# A nanobody against a DUF3310 domain-containing protein

The target was a DUF3310 domain-containing protein from Candidatus Competibacteraceae bacterium.

Target sequence: MTTETVNHPKHYQHASGIECWQLSAYMPHPLASALEYVWRYEDKHGAEDLKKARWWLQCWISIECHSRQSLVCEWLARARELAYYETTHEQRLIGRVCSDLADACALGYRAAKPHVERAISDINQEIAVIEGTQPDG

Starting nanobody, numbered sequentially along the chain: QVQLVESGGGLVQSGDSLRLSCTASGRIGKVIYMGWYRQAPGKRRELVADISSSGTANYADSVKGRFTISRDNTKDTVYLQMNSLKPEDTAVYYCNALLDGSIDDYWGKGTQVTVSS

This is the structural model for those sequences.
């Protein structure tokens, strides 16, 4: 029987022991929103949540010249730890996105955009897998 | 309304090359991503390659080194150069685009590529 408090909701925990807020609380809002949707899509709305995540990443790209985040060492290290965990386990989307966002933030604005674009590509691929079982469209 | 029109598909022999193109037209804004997916009978749709407006390209492992994606942003056109084609590359190839500000992707109707041994 779980003794988890309301302060640690289960759908925001990762098998590595990292919790979503330990990343998202330190990120610019568009990246944090995208991360949260990618974190929970399997428990919530699937492809709809991923489309929202993708939309938030597009928003970040659109305002990049006005919004350079200050890197917080802990969120970057935690994102890389989660990504590494996934490379040795189920290789879920959250691991790839965490790796891409960590790379984006570590390299500064001019080098960051291709990494956020890679996160979008990873999200696109998952959406296509989810929706590709209905080839009518 | 946005339309994606593919061209360049066909029947070729193993080892041949083909070049696919896809043009986005209609009432379009900035195209952020364009790319190619493929679907063989009885299989799921899978990524072949995509490319962002900044030129960031991604490839499926099965086509790396054989296929090259490129885009002409002034014409909203994406190209897929497919070299050293194999029978397992046989599929319908679909053009895909993501527009700035759009929640949903746009898809072409597909073009058949058939590689005989």
């Amino acid at each position: 029987m779980t003794t988890e408090t309301v302060n640690h909701p289960k759908h925001y925990q990762h098998a590595s022991g990292i919790e979503c807020w330990q990343l998202s609380a330190y990120m610019p809002h568009p990246l944090a929103s995208a991360l949260e949707y990618v974190w929970r899509y399997e428990d919530k709305h699937g492809a709809e949540d991923l489309k929202k995540a993708r939309w938030w990443l597009q928003c970040w790209i659109s305002i990049e010249c006005h919004s350079r985040q200050s890197l917080v060492c802990e969120w970057l290290a935690r994102a890389r730890e989660l990504a590494y965990y996934e490379t040795t386990h189920e290789q879920r989307l959250i691991g790839r996105v965490c790796s891409d966002l960590a790379d984006a933030c570590a390299l500064g604005y001019r080098a960051a955009k291709p990494h956020v674009e890679r996160a979008i590509s990873d999200i696109n691929q998952e959406i296509a897998v989810i929706e590709g079982t209905q080839p009518d469209g | 309304q946005v339309q994606l029109v593919e061209s360049g598909g066909g029947l070729v022999q193993s080892g041949d090359s083909l070049r696919l193109s896809c043009t986005a037209s209609g009432r379009i804004g900035k195209v952020i991503y364009m790319g190619w997916y493929r679907q063989a009978p009885g299989k799921r749709r899978e990524l072949v390659a995509d490319i962002s407006s900044s030129g960031t390209a991604n490839y499926a492992d099965s086509v790396k080194g054989r296929f090259t994606i490129s885009r002409d942003n002034t014409k909203d056109t994406v190209y897929l150069q497919m070299n050293s084609l194999k029978p397992e590359d046989t599929a319908v190839y679909y053009c895909n685009a993501l527009l700035d500000g759009s929640i949903d992707d746009y898809w072409g109707k597909g073009t058949q590529v058939t590689v005989s041994s």

All structures and outcomes here are computed predictions, and none has been tested experimentally.

## Polar and aliphatic contacts in CDR2 and CDR3

When the binder took on D50->E/I103->T, its engagement with the target was predicted to be severely impaired. In the starting design, the first incumbent, D50 in CDR2 hydrogen-bonded to target S121. I103 in CDR3 rested against target K51 and W55, and its backbone bonded to target R54. The mutant could not be placed reliably. Glutamate may have overshot the serine, or threonine may have offered too little nonpolar surface.

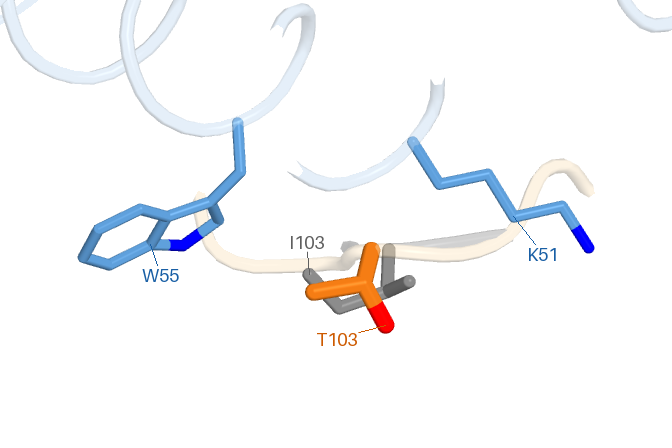
I103->T beside target K51 and W55, with the old side chain in gray, the new one in orange and target residues in blue. Only one of the repeated predictions is pictured each time, with dashes for its possible hydrogen bonds; the text goes by what most predictions agree on, which may be fewer bonds.

For N58->V/S102->T, the computed call was far worse. Binder N58 in CDR2 had only grazed target S121, and S102 in CDR3 had brushed target W55 and Q58. Both replacements branch at the beta carbon, which restricts the backbone, but such faint contacts did not explain why the binding mode became uncertain.

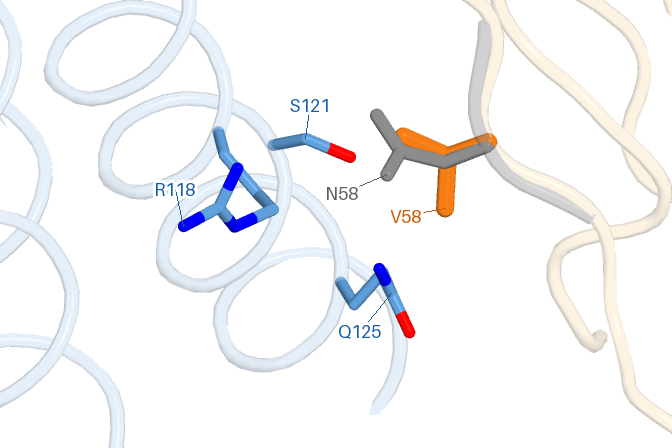
N58->V laid onto the earlier design's pose, near target R118, S121 and Q125.

With S102->N/D105->P introduced, binding was expected to weaken greatly. S102 made little contact, whereas D105 in CDR3 formed a salt bridge with target R54. Proline removes that charge and constrains the loop, a plausible cause, although this design gave no dependable pose and could not separate the two mutations.

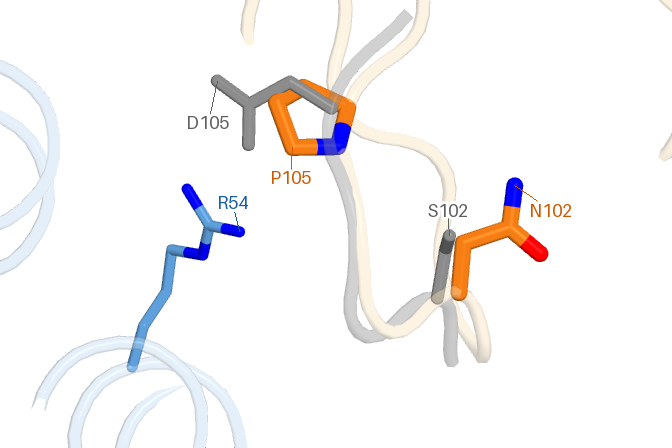
S102->N/D105->P laid onto the earlier design's pose, near target R54.

## The surface around target E117 and S121

If the binder carried Y33->K/S52->T, its predicted engagement fell sharply. Y33 in CDR1 had lain across target E117, I120 and S121 and hydrogen-bonded to the E117 backbone. S52 in CDR2 had both touched and bonded to E117. Lysine might seem a natural partner for glutamate, but it lacks the ring's flat surface, and threonine's extra methyl may have crowded a close contact. No convincing complex emerged.

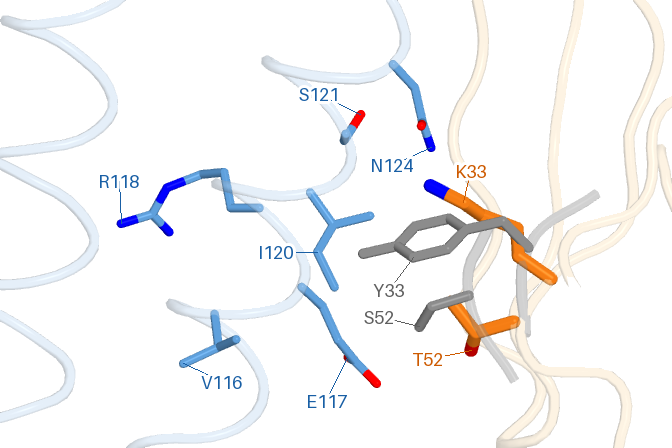
Y33->K/S52->T among target V116, E117, R118, I120, S121 and N124.

D50->Y drew a prediction of far worse binding. A short acid bonded to target S121 became a bulky ring, and the model no longer settled on a pose. Since this mutation stood alone, it showed that position 50 was sensitive, probably to size or to loss of the carboxylate.

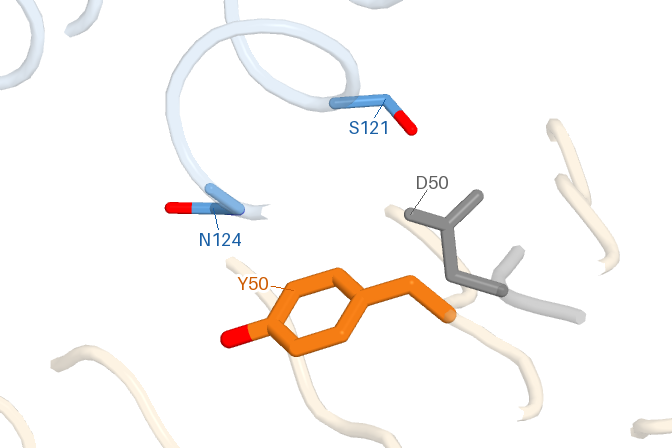
D50->Y beside target S121 and N124.

Introducing N58->K was predicted to weaken binding markedly. The binder's asparagine had made only glancing contact with target S121, yet lysine left the placement unresolved. A positive charge near target R118 may have been unwelcome, though no modelled contact established this.

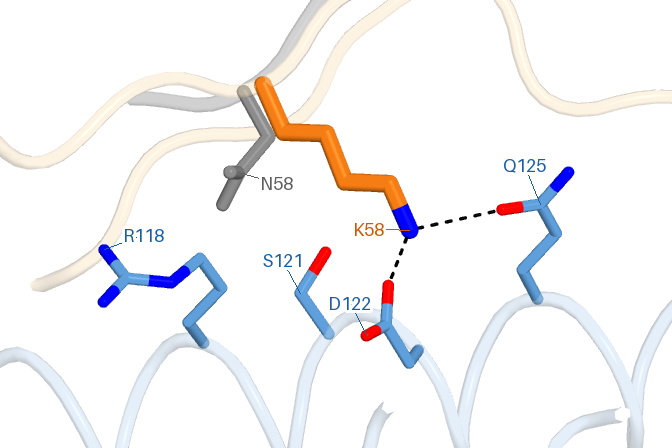
N58->K near target R118, S121, D122 and Q125.

When the binder took on Y33->G/D50->R, its modelled engagement was impaired. Glycine removed the ring covering target E117, I120 and S121, while arginine replaced the small partner of S121 with a long side chain of opposite charge. Either could account for the lack of a trustworthy pose.

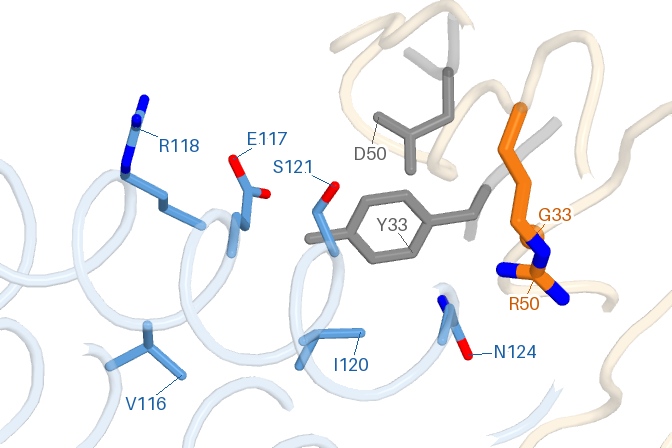
Y33->G/D50->R among target V116, E117, R118, I120, S121 and N124.

For N58->V alone, the computed call was far worse. Again the light touch on target S121 gave way to an uncertain complex, so the earlier pairing with S102->T had not been needed for that loss. Valine can neither hydrogen-bond through its side chain nor reach far, which may have left it little to offer here.

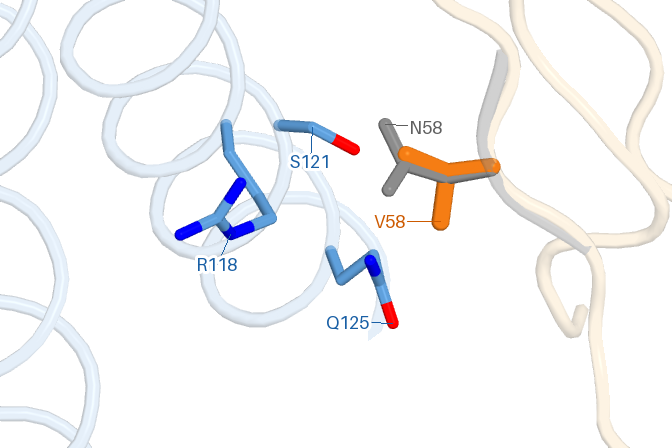
N58->V laid onto the earlier design's pose, beside target R118, S121 and Q125.

With Y33->F introduced, binding was expected to improve. Phenylalanine kept the ring against target E117, I120 and S121 and gave up the hydrogen bond to the E117 backbone. The ring therefore seemed to be the useful part, and the hydroxyl may not have repaid the cost of taking it out of water. This design became the incumbent.

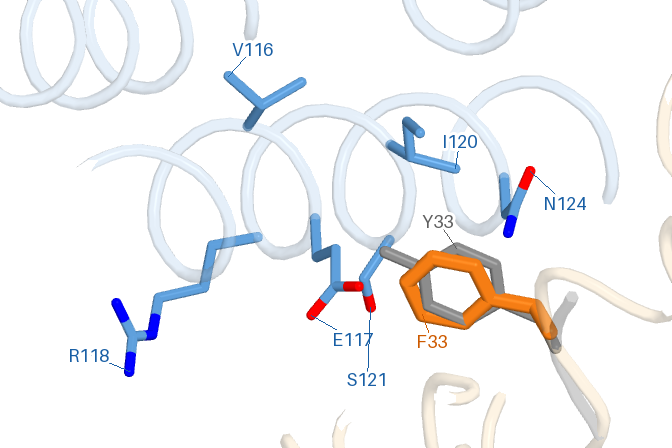
Y33->F among target V116, E117, R118, I120, S121 and N124.

If the binder also carried I32->N/N58->F, its predicted engagement was enhanced. In the incumbent, I32 in CDR1 scarcely reached target Q58, and asparagine now hydrogen-bonded to it, amide to amide. Binder N58, by then bonded to target S121, gave way to a ring spread over target E117, R118 and S121. The carbon stems of charged residues can make a good seat for an aromatic. Framework R45 also met target G132. Both mutations were carried forward, their separate shares unknown.

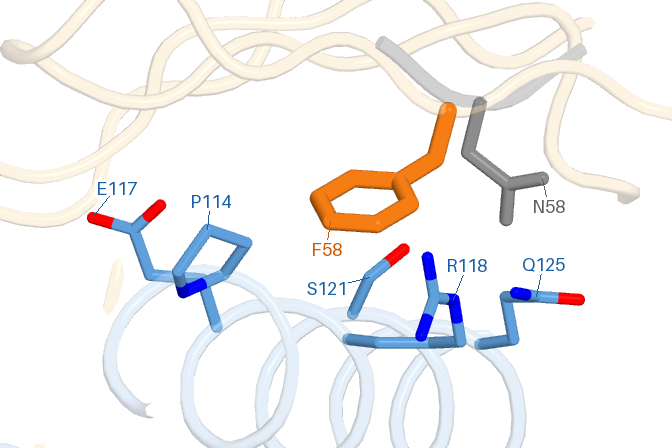
N58->F near target P114, E117, R118, S121 and Q125.

## Contacts with the target's charged side chains

D50->R/I103->V drew a prediction of far worse binding, without a reliable placement. Arginine again replaced the binder's hydrogen-bond partner for target S121, and valine shortened the side chain lying against target K51 and W55. Every design that enlarged D50 had fared poorly, so the milder change at 103 could not be judged.

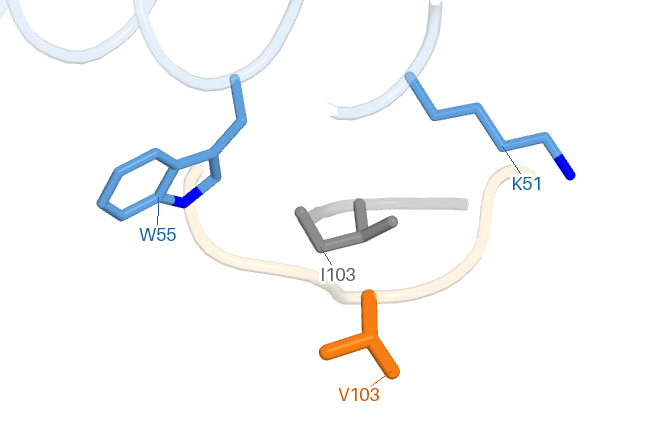
I103->V laid onto the earlier design's pose, beside target K51 and W55.

Introducing N32->G/S52->D was predicted to weaken binding greatly. Glycine removed the amide that bonded to target Q58. Aspartate put a negative charge where serine had bonded to target E117, so repulsion was a likely contributor. The mutant had no well-defined pose in which to check this.

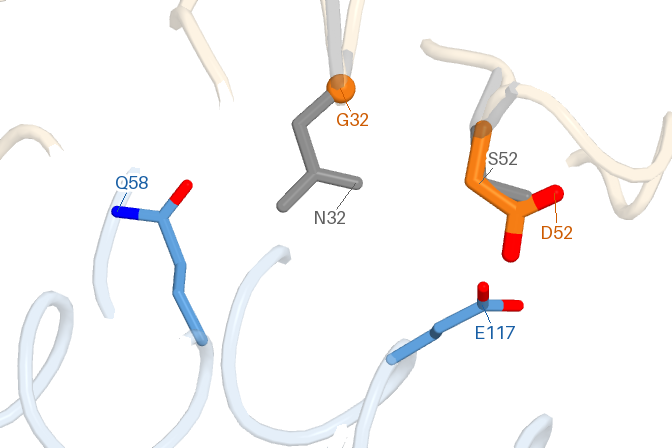
N32->G/S52->D laid onto the earlier design's pose, with target Q58 and E117.

When the binder took on S54->R, its modelled engagement was roughly preserved. This CDR2 serine's hydrogen bond to target E117 became a salt bridge, and the arginine leaned on target K113, while binder R45 lost touch with target G132. The new charge pair may have been offset by the nearby lysine or the cost of ordering a long side chain. The incumbent stayed.

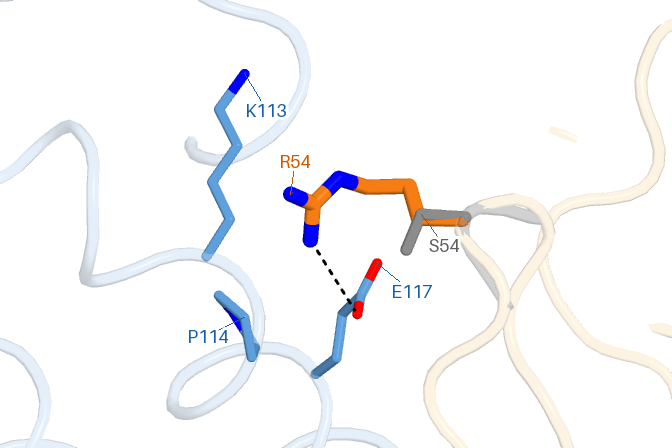
Binder S54->R near target K113, P114 and E117.

For D105->P alone, the computed call was far worse. Proline hardly reached target R54, so the salt bridge was gone. Binder Q39 and R45 lost their contacts with target G132, and the S102 backbone lost a bond it had formed to target Q58. Neither added contact between binder D104 and target K51 nor removing an acid from near target E131 made up for this. The lost charge and a distorted loop could both have mattered.

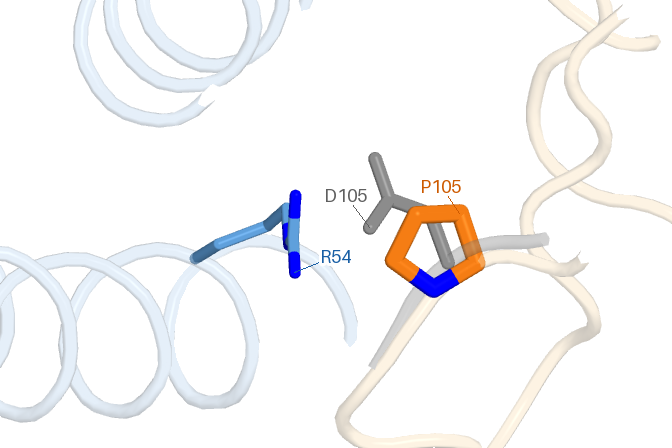
D105->P beside target R54.

## CDR3 near target Q58, and the CDR2 flank

With D100->F/S102->E introduced, binding was expected to improve. D100 in CDR3 had only skimmed target Q58 and S62, whereas phenylalanine settled against Q58 and the hydrophobic I61. Glutamate at 102 just brushed target W55 and Q58. The backbone bond to Q58 now came from binder L99 rather than position 102, and binder R45 left target G132. New nonpolar contact was a plausible source of the gain, but neither mutation was tried alone. Both entered the incumbent.

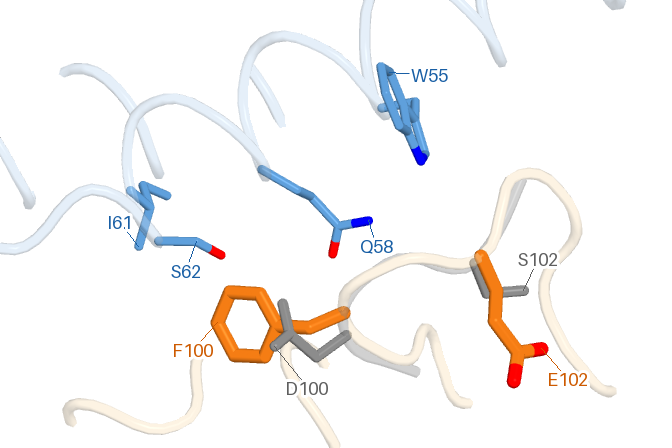
D100->F/S102->E near target W55, Q58, I61 and S62.

If the binder carried S54->V/F58->W, its predicted engagement fell sharply. Valine could not hydrogen-bond to target E117 as serine had, and kept only marginal contact. Tryptophan lay against target Q125 instead of covering E117, R118 and S121, perhaps because it was too large for that seat. Both changes thus withdrew contacts from E117.

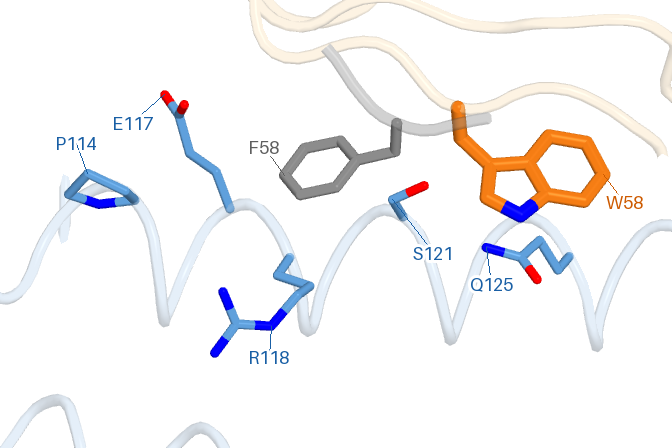
F58->W near target P114, E117, R118, S121 and Q125.

L99->Y drew a prediction of essentially no difference. This CDR3 leucine had engaged target Q58 through its backbone, and tyrosine lost that bond and made only slight contact. Neither side chain appeared to contribute much to the interface, and the incumbent kept leucine.

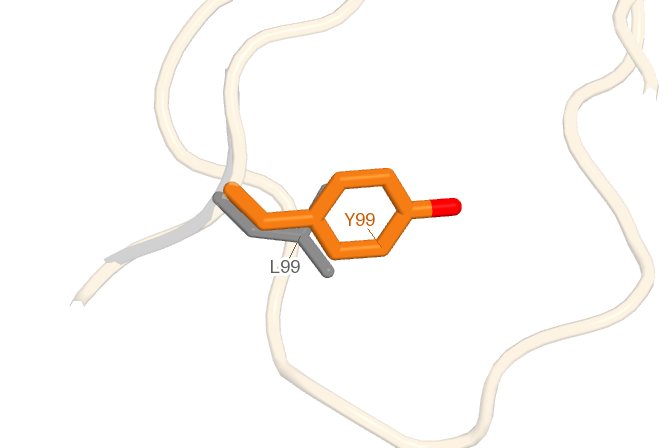
L99->Y, with no target residue close enough to be drawn.

Introducing F58->Q/L98->I was predicted to weaken binding. The binder's glutamine hydrogen-bonded to target S121 and the R118 backbone and lay against both residues, but lost the ring's contact with E117. In CDR3, isoleucine kept leucine's contact with target R54 but exchanged target Q58 for N124. Binder F33, Y37 and T56 gained contacts, while binder R44 left target T133 and the G101 backbone lost its bond to target W55. The new hydrogen bonds apparently did not compensate, though the responsible mutation remained unclear.

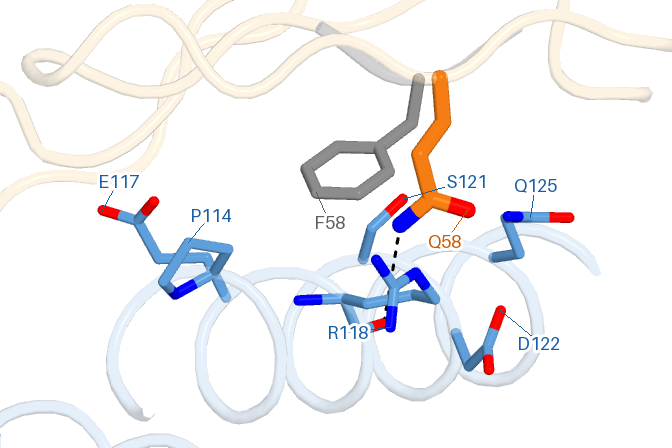
F58->Q near target P114, E117, R118, S121, D122 and Q125.

## What the target asks of a binder

The best design carried I32->N/Y33->F/N58->F/D100->F/S102->E. It was predicted to bind far better than the starting nanobody, with a confidently modelled interface.

Final sequence: QVQLVESGGGLVQSGDSLRLSCTASGRIGKVNFMGWYRQAPGKRRELVADISSSGTAFYADSVKGRFTISRDNTKDTVYLQMNSLKPEDTAVYYCNALLFGEIDDYWGKGTQVTVSS

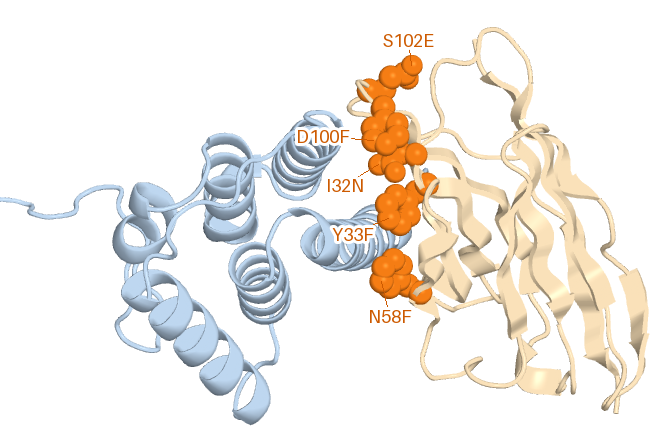
The whole final complex, with the target in pale blue, the binder in pale orange and side chains that differ from the start as orange spheres.

The predictions favored aromatic rings and small polar groups on the helical stretch from target E117 to S121. The best design placed phenylalanines there at binder positions 33 and 58, with S52, S54 and T56 bonding to E117 and D50 bonding to S121. Arginine was tolerated at binder position 54 but brought no gain. Framework Y37, R44 and L47 extended the contact to target A128, T133 and Q125, respectively.

From target K51 to I61, the predictions favored nonpolar contact flanked by acids. Binder L98, F100 and I103 supplied the nonpolar surface, N32 bonded to target Q58, and D104 and D105 paired with target K51 and R54. The CDR3 backbone added hydrogen bonds, so loop shape probably mattered too.

The clearest things to avoid, each disfavored on its own, were tyrosine at binder position 50, valine or lysine at 58, and proline at 105. Paired mutations also cautioned, less firmly, against any enlargement of D50, removing the ring at 33, placing an acid at 52, or replacing F58 with tryptophan or glutamine.